# Tuning a nanobody against bacterial phosphoglycolate phosphatase

The starting design is a 124-residue nanobody that rests all three of its binding loops, the CDRs, on a mostly helical face of a bacterial phosphoglycolate phosphatase.

Target sequence: MKYKLVIFDMDGTILDTLEDLADATNYALHQNGFSERTIDEIRRFVGNGIIKLIERACPENTPDEVRENVRRSFVSYYGEHCADHTKPYEGIPELLQKLRVAGIKCAVDSNKPDFAVKELCSRYFNGLFDFALGSREGCKNKPDAGAVNEIISLLGIDKTEAIFIGDSDVDVQTAFNAGIQCIGVEWGFRGRKFLLEHGAHITVKNTGELSTILGV

Starting nanobody: EVQLVESGGGVVQPGRSLRLSCAASGFSLSWRTMHWVRQAPGKGLEWIGNIEGLGITDYNPSLKSLVTISRDDSTNTLYLQMNSLRAEDTAIYYCAKEYIPKNGKYTRNYLDYWGKGTLVTVSS

Numbering runs sequentially along each chain. In CDR1, W31 lies on a largely hydrophobic patch around target V75, and R32 pairs with target E80. CDR2 meets target R72, while CDR3 reaches across target Y27, Y77 and H81 to E36.

The structures and binding effects described here, however plausible, are computed rather than measured. Each variant is built on the best design so far, called the baseline.

## 1. R32T/P101I

Binder R32 forms a salt bridge with target E80 and a hydrogen bond to the G79 backbone, while P101 in CDR3 grazes target Y77 and H81. If we swap in R32T/P101I, does the binder hold on any differently?

Yes, its predicted hold is far weaker, and the baseline stays. No reliable pose emerges. Threonine probably cannot replace arginine's charge and reach, but losing proline could also loosen CDR3.

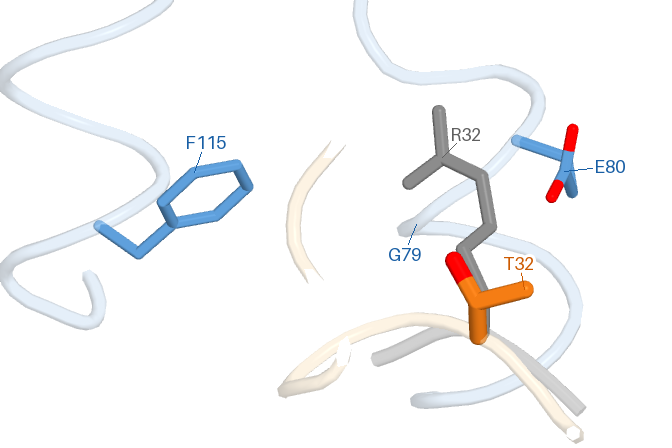
R32T beside target G79, E80 and F115, with the old side chain gray, the new one orange and target residues blue. These views use one predicted model apiece and draw its polar contacts as dashes; the text goes by what most predictions agree on, which may be fewer bonds.

## 2. S28M/W31E

In CDR1, S28 brushes target F115, and W31 packs against target I50, V75, Y78, G79 and P113. Should S28M/W31E bind better or worse than the baseline?

It is predicted to bind far worse and is dropped. The binder cannot be placed with confidence. A charge on that hydrophobic patch is a plausible cause, although S28M may contribute.

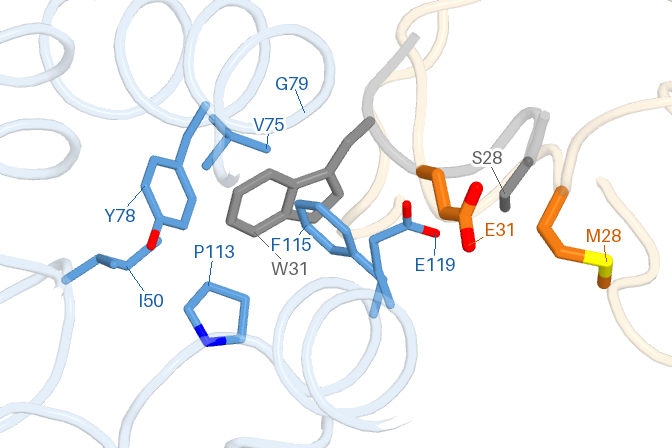
W31E and S28M with target I50, V75, Y78, P113 and F115.

## 3. W31L/G53P

Binder W31 covers that same patch, while G53 in CDR2 only skims target V75. How would you characterise the impact of W31L/G53P on the bound state?

The modelled bound state is stabilised, and this becomes the baseline. L31 rests on target E119, and P53 on target V75 and F115. Binder T33 gains a hydrogen bond to target S76, and binder E52 switches its salt bridge from target R72 to R71. CDR2 seems to take over part of the patch, though neither change can be credited alone.

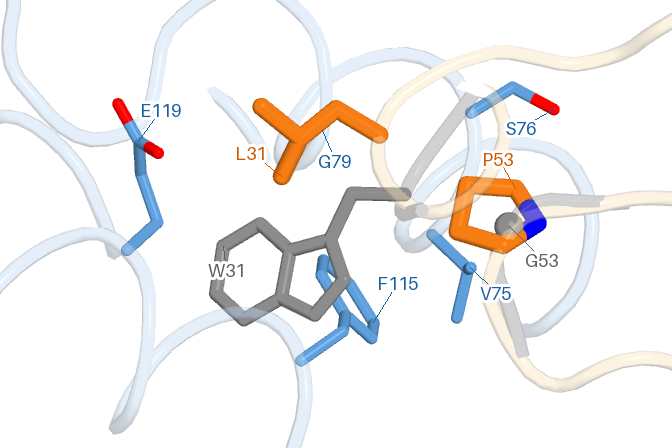
W31L and G53P near target V75, F115 and E119, with the old binder laid onto the new pose.

## 4. E98D

E98 in CDR3 has only faint contact with target S76 and E80. Is E98D predicted to bind more strongly?

No, weaker binding is predicted, so glutamate stays. D98 still grazes target E80, and binder D58 gains contact with target R72. These contacts do not explain the loss.

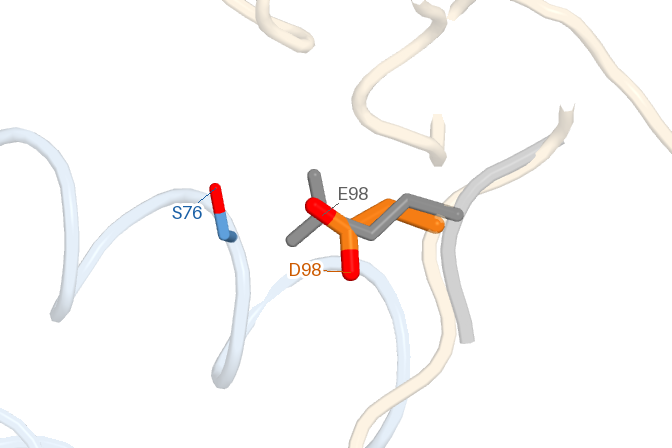
E98D beside target S76.

## 5. L54M

L54 in CDR2 now sits against target V75 and F115. Will L54M let the binder engage the target more strongly?

Yes, the computed engagement is stronger, and M54 joins the baseline. It keeps both contacts and adds target I50 and P113. The longer, flexible methionine probably reaches hydrophobic surface that branched leucine cannot.

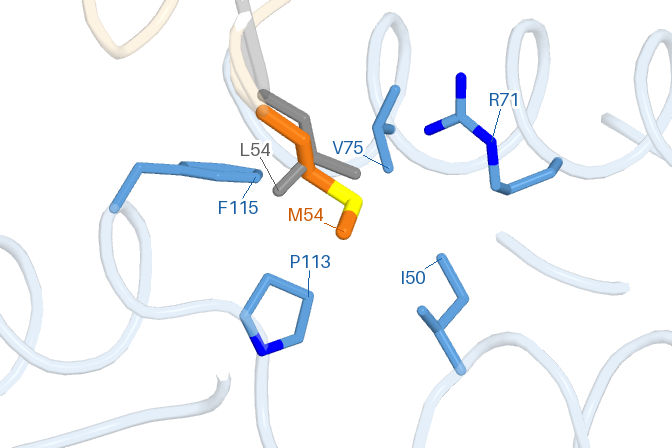
L54M among target I50, R71, V75, P113 and F115.

## 6. M54L/I56V

Binder M54 spans the hydrophobic patch, while nearby I56 lightly touches target E68, R71 and R72. With M54L/I56V swapped in, does the binder hold on differently?

Yes, it is predicted to lose some hold, and the baseline stands. L54 gives up target I50 and P113, whereas V56 keeps the same faint contacts. Undoing the methionine change is probably enough to explain the result.

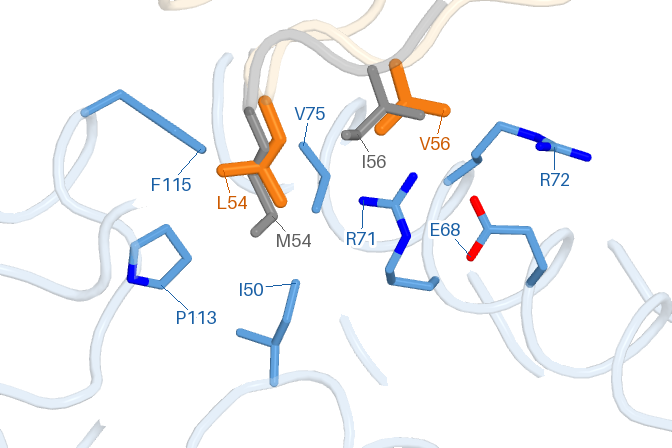
M54L and I56V with target I50, E68, R71, R72, V75, P113 and F115.

## 7. P53W

Binder P53 nestles against target V75 and F115. Would you expect P53W to bind better or worse than the baseline?

Far worse, by prediction, so proline stays. There is no dependable pose to inspect. Tryptophan may be too bulky here, or CDR2 may need proline's constraint on its backbone.

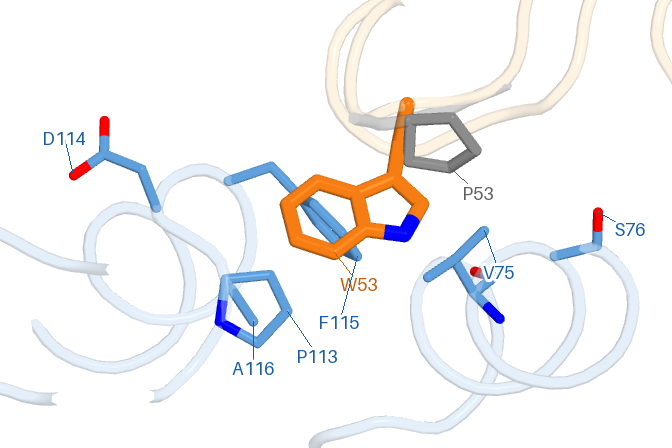
P53W laid onto the earlier design's pose, near target V75, S76, P113 and F115.

## 8. Y106K

Y106 in CDR3 just brushes target H30. What does Y106K do to the bound state?

Its predicted stability is about the same, and the change is not kept. K106 finds no steady partner, and binder K102 loses a backbone hydrogen bond with target Y77. The tyrosine side chain seems to contribute little.

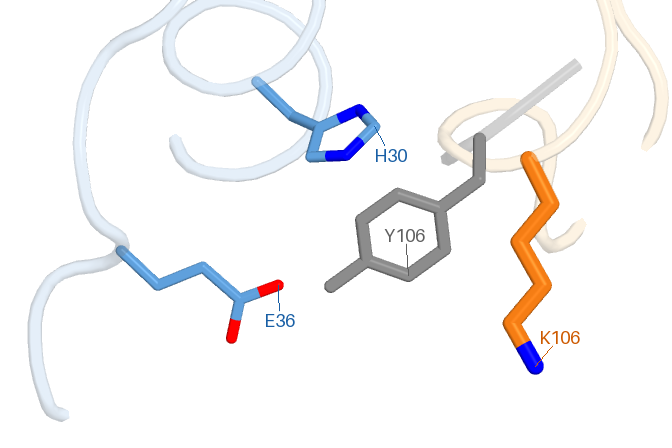
Y106K near target H30 and E36.

## 9. Y99N/I100L

In CDR3, Y99 leans on target E80, while I100 packs against target Y27, S76 and Y77 and makes a backbone hydrogen bond with H81. Is Y99N/I100L predicted to bind more strongly?

No, it is predicted to bind far more weakly and is discarded. N99 hardly reaches target E80, while L100 keeps isoleucine's partners and adds a backbone hydrogen bond with E80. Lost aromatic packing or a poorer fit of leucine could be responsible.

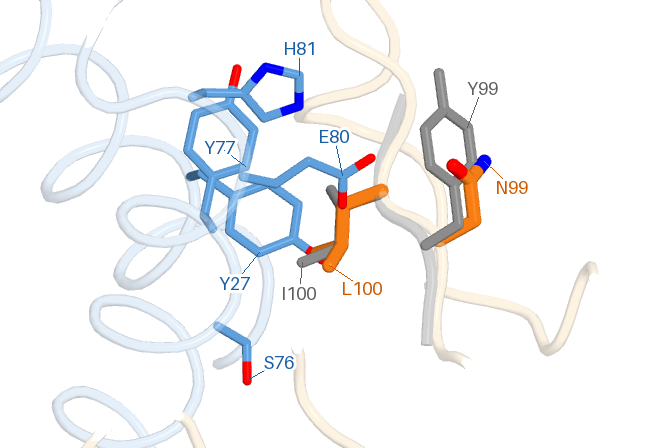
I100L and Y99N with target Y27, S76, Y77, E80 and H81.

## 10. R32S/M54L

Binder R32 holds target G79 and E80, and binder M54 covers the hydrophobic patch. Will R32S/M54L let the binder engage more strongly?

No, the modelled engagement is weaker, so neither change is kept. S32 only grazes target E80, and L54 again loses target I50 and P113. Binder K97 picks up a salt bridge with E80, apparently without making up the difference. Since leucine alone is predicted to be weaker than methionine, the cost of R32S is unclear.

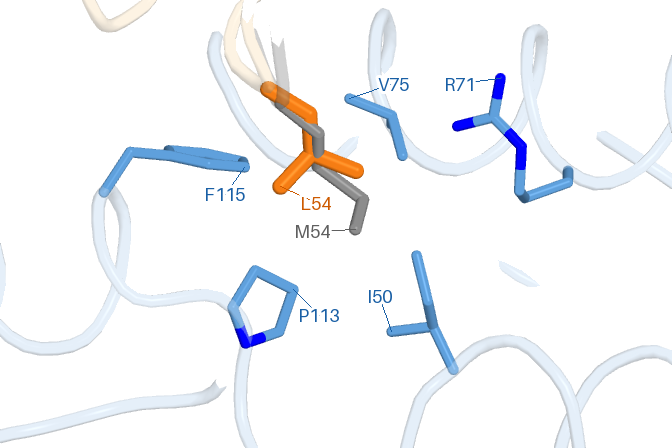
M54L among target I50, R71, V75, P113 and F115.

## 11. Y99K

Binder Y99 lies against the acidic target residue E80. If we swap in Y99K, does the binder hold on any differently?

Not really: the predicted hold is much as before, and tyrosine stays. K99 forms a salt bridge with target E80, but binder R32 loses its own. One charge pair seems simply to replace another.

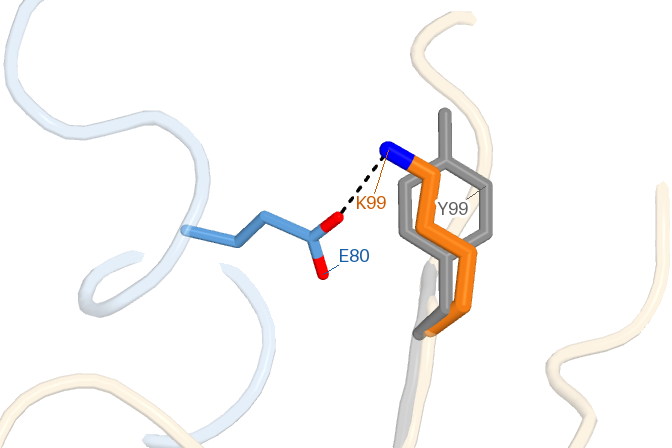
Y99K beside target E80.

## 12. E98P

Binder E98 remains at the fringe of target S76 and E80. Should E98P bind better or worse than the baseline?

It is expected to bind far worse and is dropped. P98 skims target E80 and salt bridges appear elsewhere, but binder E52 and M54 both leave target V75, and M54 also leaves target I50. Proline may distort the base of CDR3. With aspartate also unfavourable, glutamate may help position the loop.

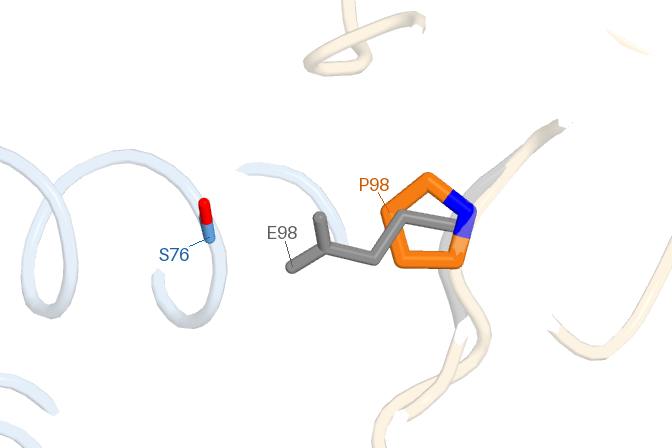
E98P beside target S76.

## 13. P53Y/K105N

Binder P53 rests on target V75 and F115. K105 in CDR3 has a backbone hydrogen bond with target H30 and a salt bridge with E36. How would you describe the impact of P53Y/K105N on the bound state?

It is greatly destabilised in the prediction, and the baseline is retained. No trustworthy pose results. Tyrosine may crowd position 53, as tryptophan may have, while asparagine removes a paired charge. Their shares cannot be separated.

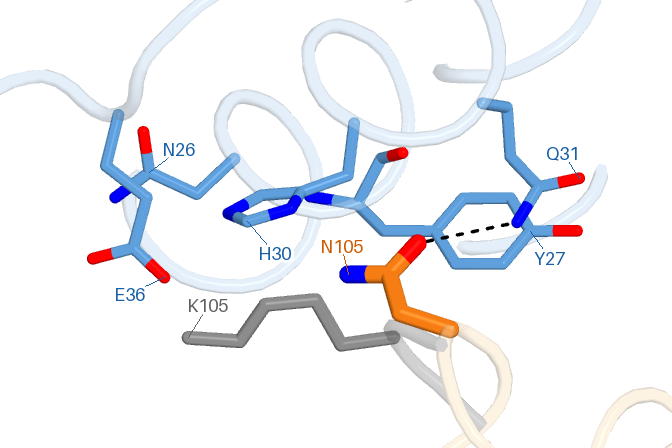
K105N with target N26, Y27, H30, Q31 and E36.

## 14. E52D/N103G

E52 in CDR2 pairs with target R71 and touches V75, while N103 in CDR3 has no steady target contact. Is E52D/N103G predicted to bind more strongly?

Yes, stronger binding is predicted, and both changes enter the baseline. D52 keeps the same partners, and G103 still has none. Binder M54 and I56 now pack against target R71, and binder D58 forms a salt bridge with target R72. The shorter acid may draw CDR2 closer, though glycine could also help by easing a turn in CDR3.

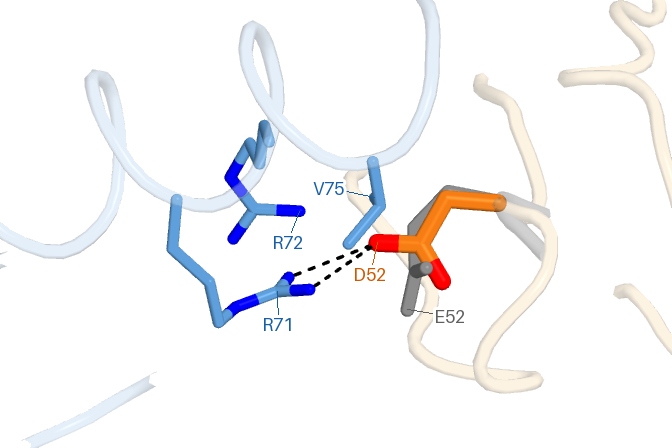
E52D with target R71, R72 and V75.

## 15. I100W

Binder I100 fits against target Y27, S76 and Y77. Will I100W let the binder engage more strongly?

No, the computed engagement is weaker, so isoleucine stays. W100 keeps those partners and adds target Q31 and S73, but binder T107 loses its packing against target Y27. The large ring may displace its neighbour, so touching more of the target need not mean fitting it better.

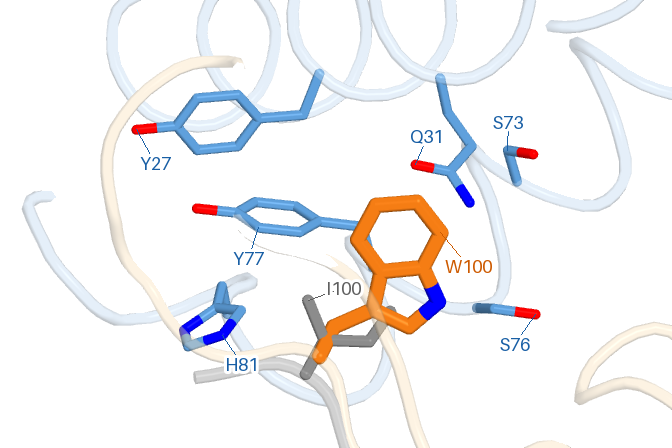
I100W among target Y27, Q31, S73, S76, Y77 and H81.

## 16. Y99K/K105L

Binder Y99 contacts target E80, while binder K105 lies along target N26 and H30 and pairs with E36. Does swapping in Y99K/K105L alter the binder's hold?

Yes, the predicted hold is far weaker, and the baseline stands. The pose shifts, L105 has no steady contact, and K99 scarcely reaches target E80. Binder R32 and D58 lose their salt bridges. Y99K alone makes little difference on an earlier baseline, so losing K105 is the likelier cause.

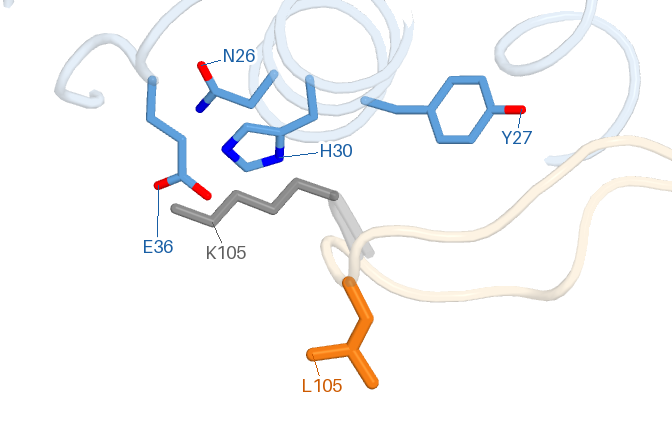
K105L with target N26, Y27, H30 and E36.

## 17. T57E

T57 in CDR2 makes glancing contact with target R72. Should T57E bind better or worse than the baseline?

Neither: predicted binding is about the same, and threonine stays. E57 still only grazes target R72, with no salt bridge. An opposite charge probably helps little unless it is positioned to pair.

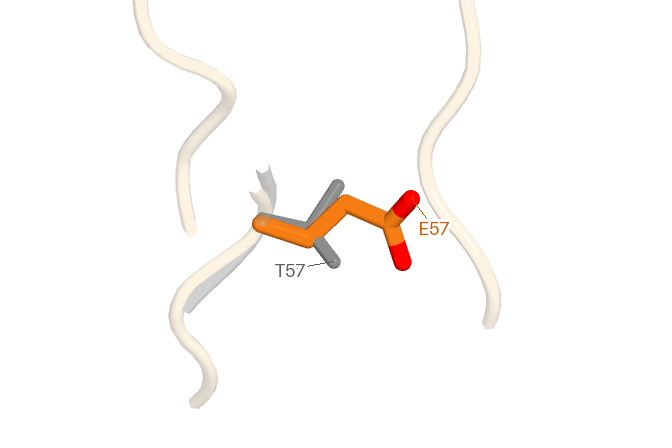
T57E, with no target residue close enough to be drawn.

## 18. D52S/I100V

Binder D52 pairs with target R71 and touches V75, while binder I100 sits on target Y27, S76 and Y77. What is the impact of D52S/I100V on the bound state?

The modelled bound state is greatly destabilised, and neither change is kept. S52 loses the salt bridge, and binder M54 and I56 no longer pack against target R71. V100 keeps isoleucine's partners. This points to the missing acid, although the smaller valine may also cost something.

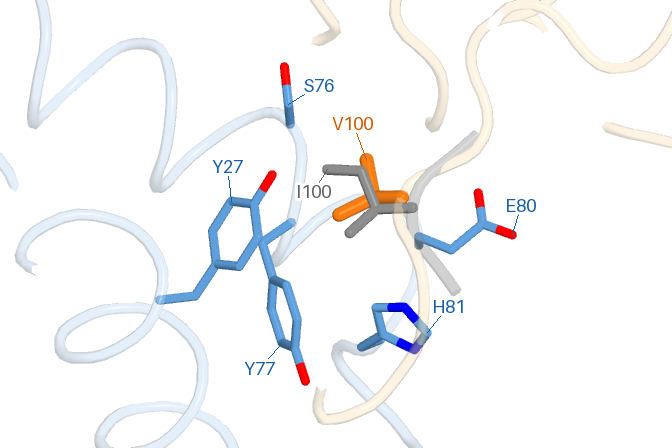
I100V with target Y27, S76, Y77, E80 and H81.

## What this target wants from a binder

The best design is variant 14, which carries W31L/E52D/G53P/L54M/N103G. It is predicted to bind far better than the start, with a confidently modelled interface.

Final nanobody: EVQLVESGGGVVQPGRSLRLSCAASGFSLSLRTMHWVRQAPGKGLEWIGNIDPMGITDYNPSLKSLVTISRDDSTNTLYLQMNSLRAEDTAIYYCAKEYIPKGGKYTRNYLDYWGKGTLVTVSS

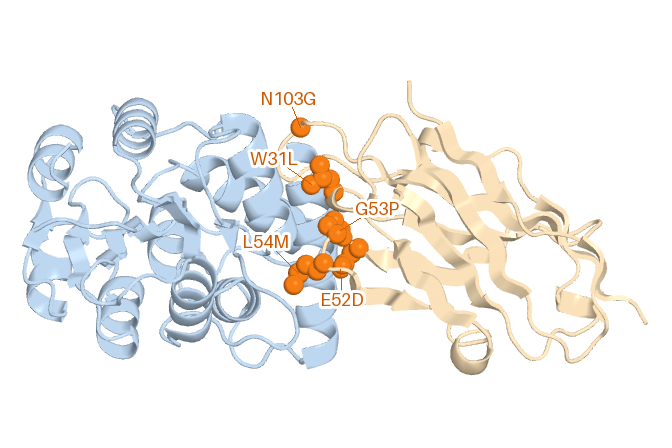
The final complex, with the target pale blue, the binder pale orange and side chains that differ from the start as orange spheres.

In CDR2, the predictions favour a compact proline at 53 against target V75 and F115, and a flexible methionine at 54 reaching target I50 and P113. Of the retained changes, only L54M is tested alone. Beside them, binder acids at 52 and 58 pair with target R71 and R72.

Elsewhere, the favoured design places positive side chains at 32 and 105, opposite target E80 and E36, and a medium-sized hydrophobic isoleucine at 100 against target Y27 and Y77. Binder positions 57, 99 and 106 each tolerate the single change tried, without predicted gain.

The predictions argue against tryptophan at binder positions 53 or 100, and against aspartate or proline in place of E98, despite its sparse contacts. Less directly, the paired changes warn against putting an acid at 31 or removing the charges at 32, 52 and 105.